The target is a DNA polymerase ligase N-terminal domain-containing protein from Actinoplanes, possibly just one domain of it. The site spans strands and loops, with hydrophobic side chains set among histidines and arginines, and the 94-residue minibinder meets it through helices 2 and 4. All structures and binding effects here are computed, not measured.

Target sequence: MEPAFVLHDHRKPRPHFDLRLEEDGVLRSWAVPRGLPTDPARNRLAVAVPDHDLDHLTYTDADKSIADIGWWQEEDRNDKRIVFTLHGRDGSHRYALIHTDGVNWLLHRTKEQPR

Starting binder: QQQQQQQQALAALLNVDIDNDEAFQAAAMSLIFSPDTNLDTIVRSFKNPRRRRKFISFMMDMLEERRDARDYLLDYEEDEQRLSSRRRRRRRRQ

This is the structural model for those sequences.
């Protein structure tokens, strides 16, 4: 079965997004205060947070809703970056998560996109 | 050593193609969130005003986004105890 992803829209304590990628039986998770980037020239901060159980994939409450959900595909990986495609409700978009230090990553939208 | 990493990041930041946003921002991130970094000194190191302005704009965005993310970590800790959120608020007696 293809690995799942979810993008949560979370209102507390302040509006932000959470990107979660299923890998190795857990949801690898990042808080993305400004959401997924739309401009290859404007990267966003992604803050790594603890993994979540897979039950969180469809979790919602009064302050947390699903902004997008589907499956993801790893395109390339090394010790510093993961290039991947999110296959969501409204199409497929390719990104890179780039580790800089500690919990701080950059989330980049690639110029080349899948059809 | 962190000083060597900071010197390498600064050298990269000063020399990278300003239109290569990924490389510019990755080098900047290493400096912005490194402990003991003097950001005022780094800003003053730019001789090119366009580079300096790009760094300052990115730095302000990242610092603001990081500040907002701090509050998210408290909320995530509650979610990690998903079955115990109400018990966690009373938890000190369990």
């Amino acid at each position: 079965m293809e690995p799942a992803f979810v993008l949560h829209d979370h209102r507390k304590p302040r509006p932000h997004f959470d990107l979660r990628l299923e890998e190795d039986g857990v949801l690898r998770s990042w808080a993305v205060p400004r959401g997924l980037p739309t401009d290859p020239a404007r990267n966003r901060l992604a803050v790594a947070v603890p993994d979540h159980d897979l039950d969180h994939l469809t979790y919602t409450d009064a302050d947390k809703s699903i902004a997008d959900i589907g499956w993801w595909q790893e395109e390339d990986r090394n010790d510093k970056r993961i290039v991947f495609t999110l296959h969501g409700r409204d199409g497929s978009h390719r990104y890179a998560l780039i580790h800089t230090d500690g919990v701080n990553w950059l989330l980049h939208r690639t110029k080349e996109q899948p059809r | 050593q962190q000083q060597q990493q900071q010197q390498q990041a600064l050298a990269a930041l000063l020399n990278v193609d300003i239109d290569n946003d990924e490389a510019f921002q990755a080098a900047a991130m290493s400096l912005i969130f490194s402990p003991d970094t003097n950001l005022d000194t780094i800003v003053r190191s730019f001789k090119n005003p366009r580079r300096r302005r790009k760094f300052i704009s990115f730095m302000m965005d990242m610092l603001e986004e990081r500040r907002d993310a701090r509050d998210y970590l408290l909320d995530y800790e509650e979610d990690e105890q998903r079955l115990s959120s109400r018990r966690r608020r009373r938890r000190r007696r369990q």

## Mutant 1: M29I, D68Q, D71L, E80Q

Binder Met29 rests on target Thr100, Asn104 and Leu106. Along helix 4, Asp68 forms salt bridges with target Arg14 and Arg34, Asp71 lies against target Pro13, and Glu80 grazes target His52. Following these four edits, the complex is predicted to be less stable. The mutant has no reliable placement on the target. Lost charge pairing or altered packing could be responsible, but the edits cannot be separated.

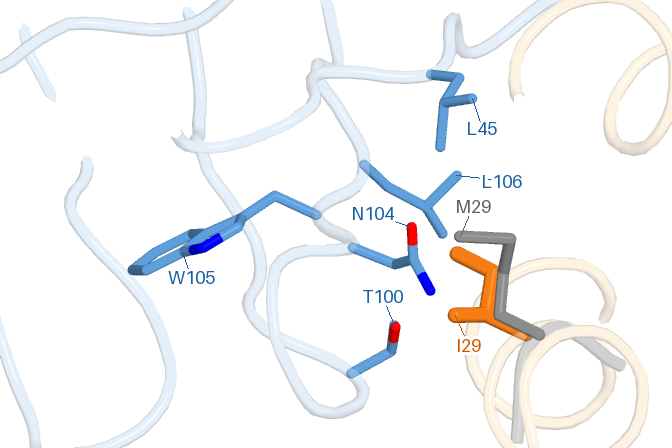
M29I overlaid on the earlier pose near target Thr100, Asn104 and Leu106, with the old side chain gray, the new one orange and target residues blue. These views use one predicted model apiece and draw its polar contacts as dashes; the text goes by what most predictions agree on, which may be fewer bonds.

## Mutant 2: E65Q

Binder Glu65 packs against target Arg34 and Leu45 and hydrogen-bonds to the Leu45 backbone. Introduced into the starting binder, E65Q is a predicted improvement, and it gives the best design so far. Glutamine keeps those contacts, while binder Asp61 gains a salt bridge to target Arg34 and binder Met29 slips off target Asn104. A neutral side chain probably costs less to tuck against a leucine than a carboxylate does.

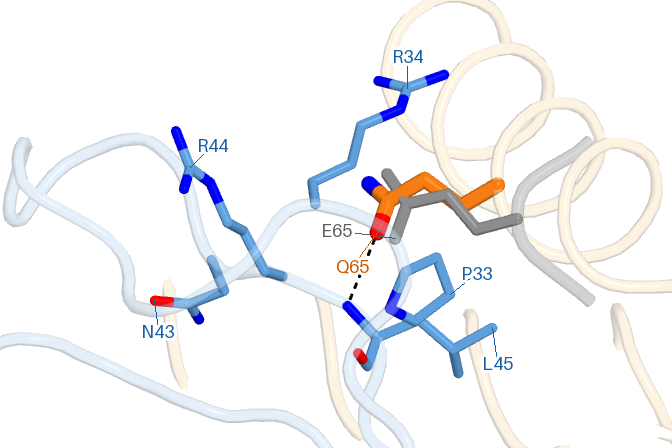
E65Q with target Arg34 and Leu45.

## Mutant 3: D71Q

In the best design so far, binder Asp71 lies against target Arg14. With D71Q in place, predicted binding falls. The glutamine sits on target Pro13 instead, and binder Glu80 loses touch with target Pro50. A negative charge near the arginine is probably useful even without a steady salt bridge.

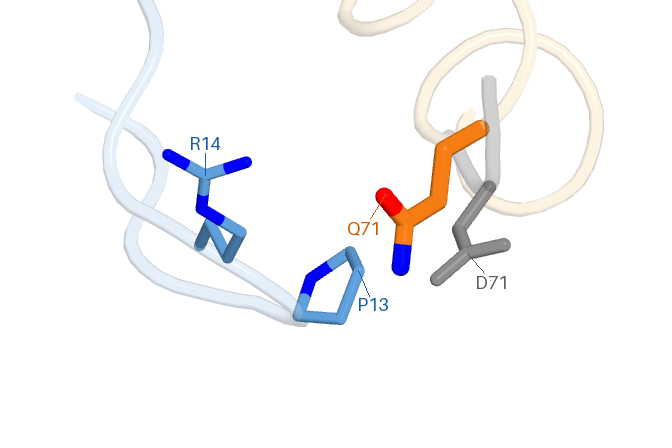
D71Q beside target Pro13 and Arg14.

## Mutant 4: F33L

Binder Phe33, on helix 2, rests on target Asn104. The computed effect of F33L on binding is strongly detrimental. No dependable pose emerges, so there are no new contacts to read. The flat ring may cover the asparagine, or support the binder's own fold, in a way leucine cannot.

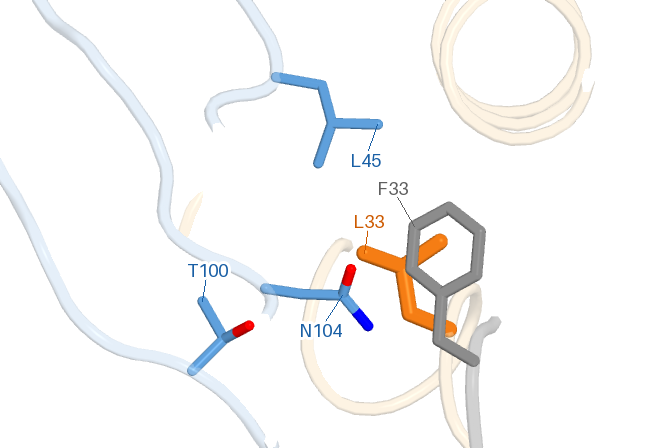
F33L near target Leu45, Thr100 and Asn104.

## Mutant 5: M29N

Binder Met29 lies across target Thr100 and Leu106. The M29N mutant is predicted to bind worse and is dropped. Its position on the target is uncertain. Asparagine is short and polar, and likely replaces a long, flexible hydrophobic chain poorly on this patch.

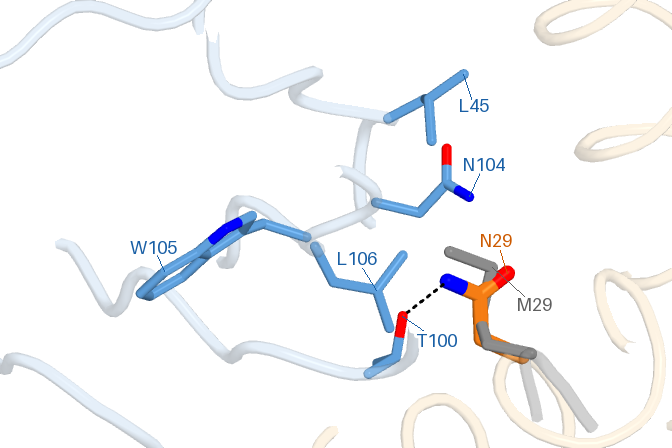
M29N among target Thr100, Asn104 and Leu106.

## Mutant 6: Y76F

Binder Tyr76 hydrogen-bonds to target His16 and Asp18 and packs against target Val49. Following Y76F, the modelled complex is less stable. Phenylalanine makes no persistent contact, and binder Glu80 leaves target Pro50. Since only the hydroxyl is removed, it seems to be what holds the ring against this polar part of the site.

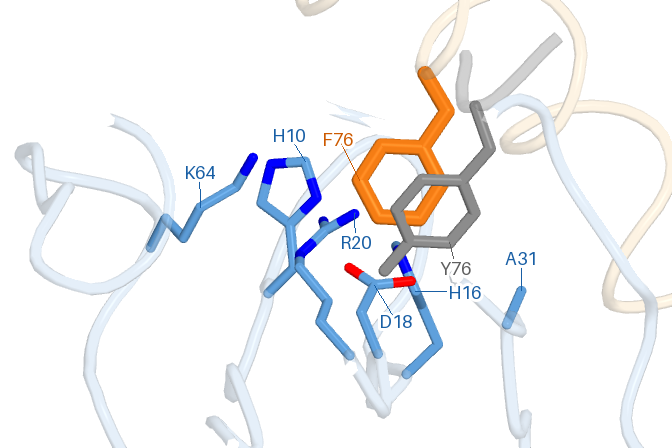
Y76F, with the old binder overlaid on the new pose, near target His16 and Asp18.

## Mutant 7: E22I

Binder Glu22 pairs with target Arg81 and leans on target Ile98. Introduced into this binder, E22I is predicted to be about neutral, and it is not kept. Isoleucine gives up the salt bridge but packs against target Ile98 and His108, while binder Glu80 comes off target Pro50. Hydrophobic contact plausibly makes up for the lost charge pair.

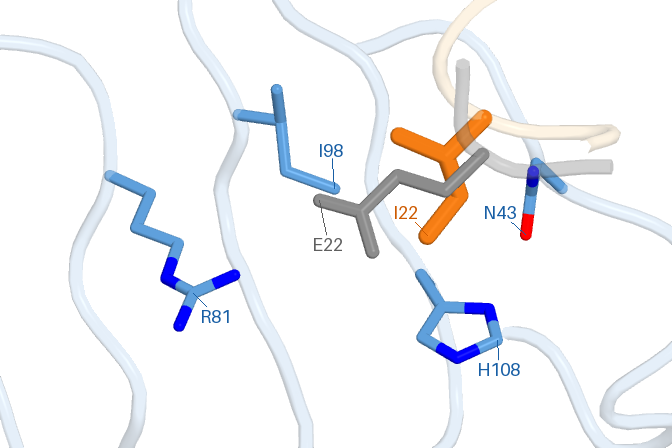
E22I with target Arg81, Ile98 and His108.

## Mutant 8: E22R

This edit reverses the charge of binder Glu22, the partner of target Arg81. With E22R in place, computed binding falls. The mutant cannot be placed with confidence. Given that isoleucine is tolerated, the likely trouble is a positive charge facing Arg81, more than the missing salt bridge.

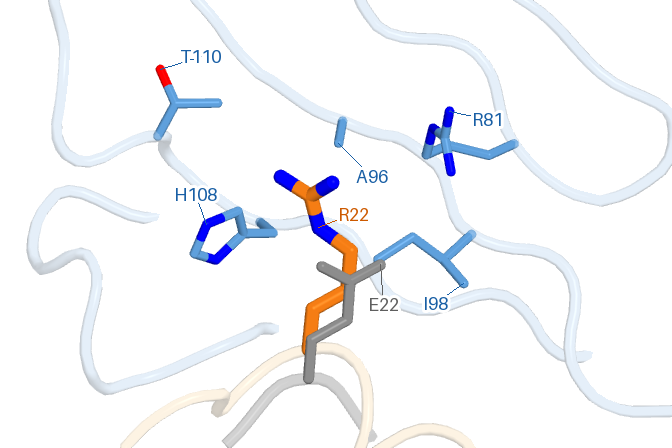
E22R near target Arg81, Ile98 and His108.

## Mutant 9: Q25R

Binder Gln25 lies against target Asn43 and hydrogen-bonds to it. The predicted effect of Q25R is detrimental. Arginine still touches Asn43, but its hydrogen bond goes to the backbone of target Ala41, and binder Glu80 loses target Pro50. A longer, positive side chain may fit poorly against a loop that already carries target Arg42.

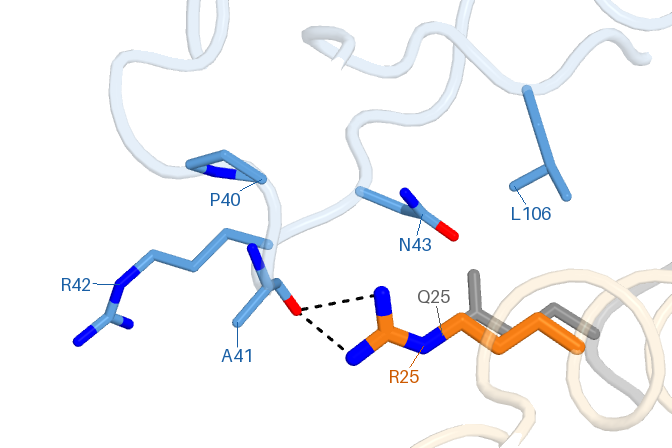
Q25R beside target Ala41, Arg42 and Asn43.

## Mutant 10: D68V, L73A

Binder Asp68 has a backbone hydrogen bond with target Arg14 and a salt bridge with target Arg34, and binder Leu73 covers target Val47. This double mutant is expected to bind worse and is set aside. It finds no convincing pose. One edit removes a charge pair and the other trims a hydrophobic contact, so either could account for the loss.

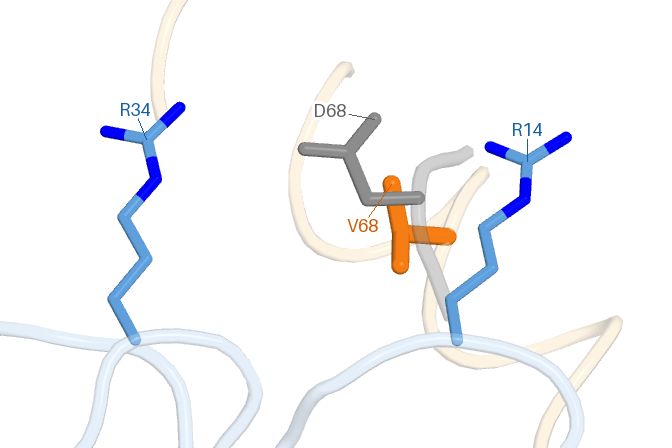
D68V with target Arg14 and Arg34.

## Mutant 11: M62H, E64R, Y72R, E80V

All four edits fall on helix 4. Binder Met62 touches target Leu45, Glu64 pairs with target Arg34, Tyr72 lies over target Pro13, His16 and Pro33, and Glu80 meets target Pro50. Following these edits, the complex is predicted to be much less stable. No trustworthy placement remains. Bringing two arginines toward an arginine-rich surface is a plausible cause, though no single edit can be blamed.

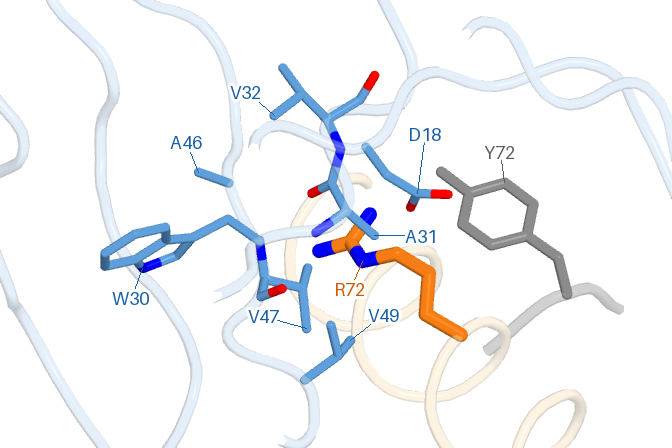
Y72R overlaid on the earlier pose, near target Asp18, Ala31 and Val47.

## Mutant 12: Y72I, D75S, L83A, R88F

Binder Tyr72 covers target Pro13, His16 and Pro33, and binder Asp75 also touches Pro13. Binder Leu83 and Arg88 have no lasting contact with the target. Introduced together, these edits are a predicted improvement, and all four join E65Q in the best design so far.

Binder Ile72 packs against target Pro13, Arg14 and His16, Ser75 stays on Pro13, and Ala83 and Phe88 still make no steady contact. Binder Asp71 lets go of target Arg14, but helix 2 gains: Asp21 and Gln25 reach target Ala41, and Met29 returns to target Asn104. Smaller side chains at 72 and 75 may let the binder seat differently, though the credit belongs to the set.

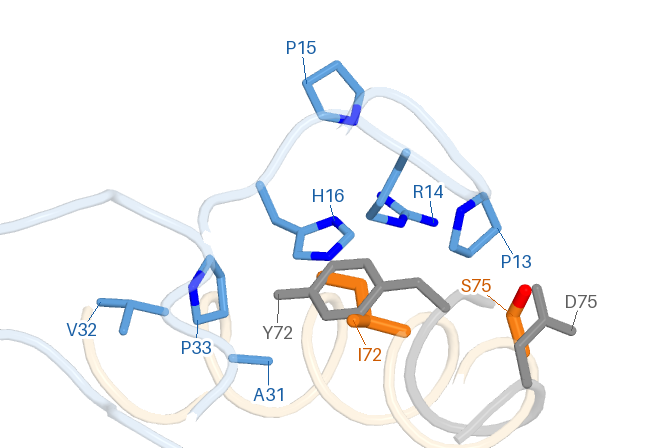
Y72I and D75S with target Pro13, Arg14, His16 and Pro33.

## Mutant 13: A69V

Binder Ala69 sits against target Val47. With A69V in place, predicted binding falls. Valine keeps Val47 and adds target Pro33, yet helix 2 loses its recent contacts with target Ala41 and Asn104. The extra bulk probably shifts the binder, so a local gain is paid for elsewhere.

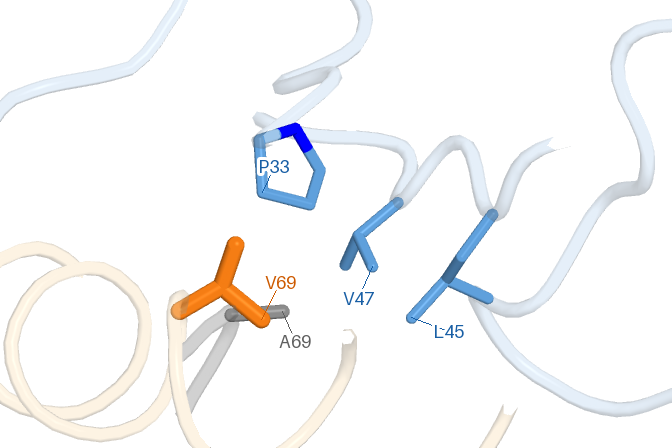
A69V with target Pro33 and Val47.

## Mutant 14: Q65M, E80G

Binder Gln65 packs against target Arg34 and Leu45 and hydrogen-bonds to the Leu45 backbone, while binder Glu80 now has no steady partner. The computed effect of the pair is roughly neutral, and neither edit is kept. Met65 loses the hydrogen bond but adds packing on target Arg44, and Gly80 makes no steady contact. Binder Met62 gains target Leu106 as binder Ile72 loses target Arg14. Packing may offset the lost bond, consistent with position 65 suiting an uncharged residue.

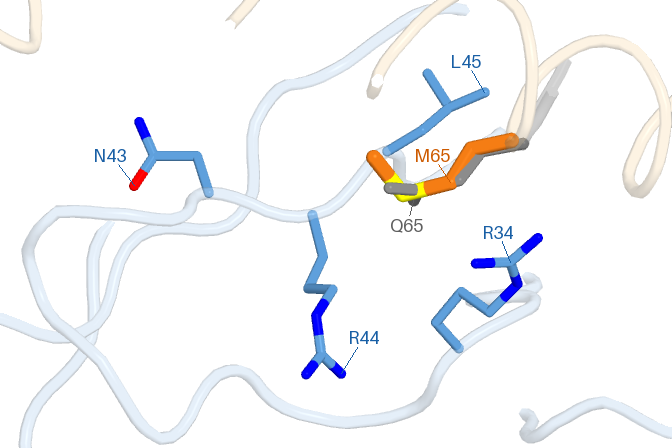
Q65M with target Arg34, Arg44 and Leu45.

## Mutant 15: E80M

Here binder Glu80, which makes no regular contact, is changed alone. The E80M mutant shows no predicted gain or loss, so the best design so far stands. Methionine only brushes target Pro50, and binder Ile72 trades target Arg14 for Ala31. Position 80 seems too peripheral for this swap to matter.

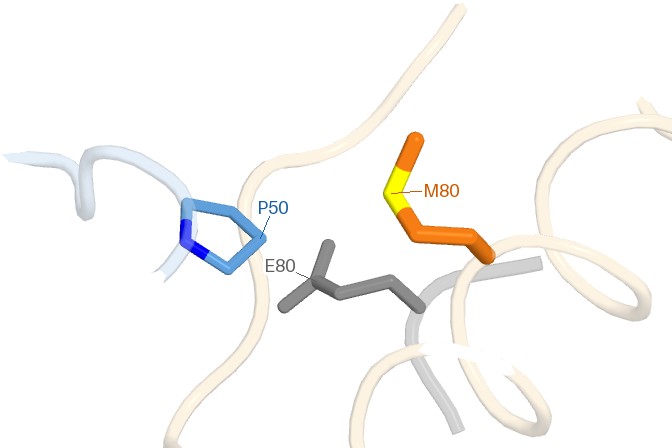
E80M near target Pro50, with the old binder overlaid on the new pose.

## Mutant 16: L73F

Binder Leu73 bridges target Val47 and Val103. Following L73F, the modelled complex is less stable. The ring keeps only Val47, and helix 2 again loses its contacts with target Ala41 and Asn104. Leucine likely fits the space between the valines better than a larger, rigid ring.

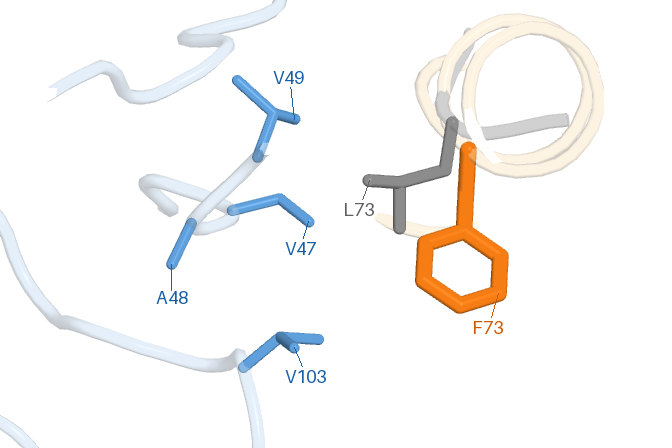
L73F with target Val47 and Val103.

## Mutant 17: F33Y, E64M

Binder Phe33 rests on target Asn104, and binder Glu64 both packs and forms a salt bridge with target Arg34. Introduced together, these edits are a large predicted setback. Tyr33 keeps Asn104 and adds target Leu45, but Met64 hardly reaches Arg34, and binder Ile72 loses target Arg14. The broken salt bridge is a natural suspect. Position 33 is sensitive to F33L, however, so the added hydroxyl may also be costly.

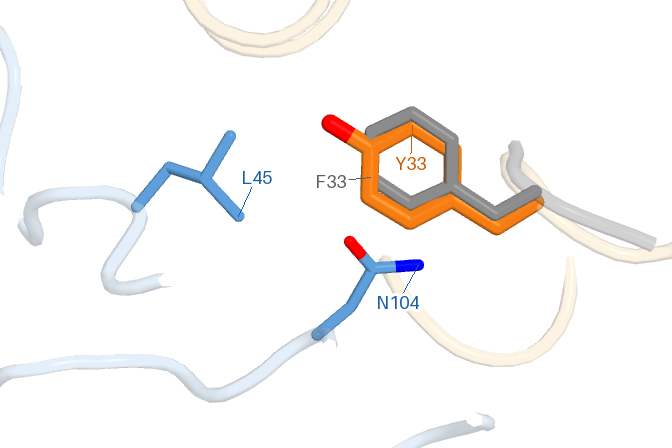
F33Y with target Leu45 and Asn104.

## Mutant 18: Q25G, E80S

Binder Gln25 hydrogen-bonds to the backbone of target Ala41 and Asn43 and to the Asn43 side chain, and packs against Asn43 and Leu106. Binder Glu80 has no steady contact. With both edits in place, predicted binding rises sharply, and this becomes the best design so far.

Gly25 only skims target Asn43 and Leu106, Ser80 has no lasting partner, and binder Ile72 loses target Arg14. However, binder Asp19 and Asp21 gain backbone hydrogen bonds with target Lys111 and Asn43, respectively, and binder Met29 reaches target Leu45. Removing the side chain at 25 may let helix 2 settle closer, which would also fit the poor showing of Q25R. The near-neutral mutants at 80 point toward Q25G as the cause, but it is never tested alone.

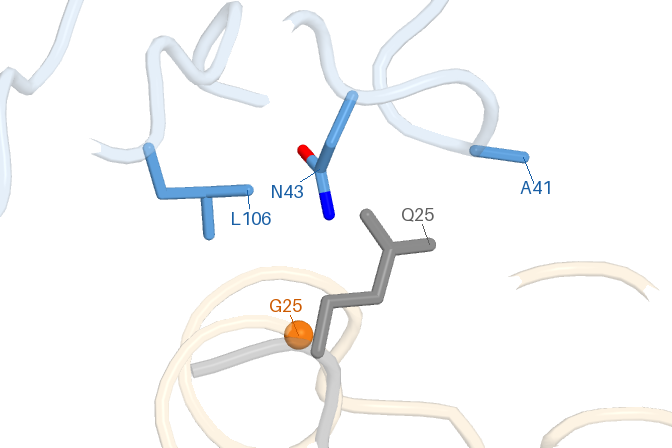
Q25G beside target Ala41, Asn43 and Leu106.

## Mutant 19: D21N

Binder Asp21 packs against target Pro40 and Ala41 and has a backbone hydrogen bond with target Asn43. The predicted effect of D21N is about neutral, and it is not carried forward. Asparagine keeps these contacts and adds a hydrogen bond to the Pro40 backbone. That bond may be worth little if it merely replaces one to water.

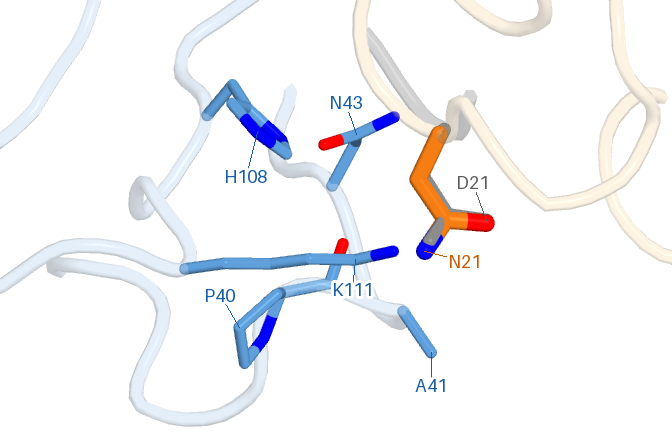
D21N with target Pro40, Ala41 and Asn43.

## The final design

The best overall is mutant 18, which is predicted to bind far better than the starting design and has a confidently modelled interface. It carries Q25G, E65Q, Y72I, D75S, E80S, L83A and R88F.

Final binder: QQQQQQQQALAALLNVDIDNDEAFGAAAMSLIFSPDTNLDTIVRSFKNPRRRRKFISFMMDMLEQRRDARDILLSYEEDSQRASSRRFRRRRRQ

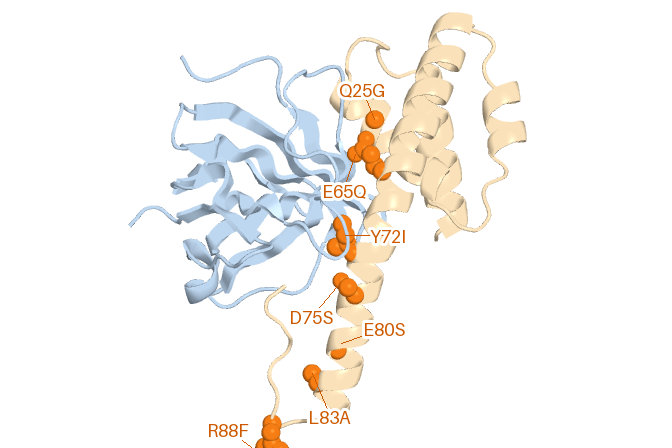
The whole final complex, with the target pale blue, the binder pale orange and side chains that differ from the start as orange spheres.

## What this target wants

On binder helix 2, the predictions favor Met29 spread across the target patch of Leu45, Thr100 and Leu106, with Phe33 on target Asn104. They favor glycine at binder position 25, with the caveat that it arrives alongside E80S. Position 22 accepts either glutamate for target Arg81 or isoleucine for target Ile98 and His108.

On binder helix 4, they favor acids at 64, 68 and 71 facing target Arg34 and Arg14, although only 71 is tested alone. Position 65 does better with glutamine than glutamate beside target Leu45. Ala69 and Leu73 suit the target's valines. Ile72 and Ser75 serve near target Pro13 as part of a set, and tyrosine is preferred to phenylalanine at 76. Positions 21 and 80 appear more forgiving.

The predictions argue against arginine at binder positions 22 and 25, asparagine at 29, leucine at 33, and extra bulk at 69 or 73. They favor side chains that let both helices sit well together, even at the price of a local contact.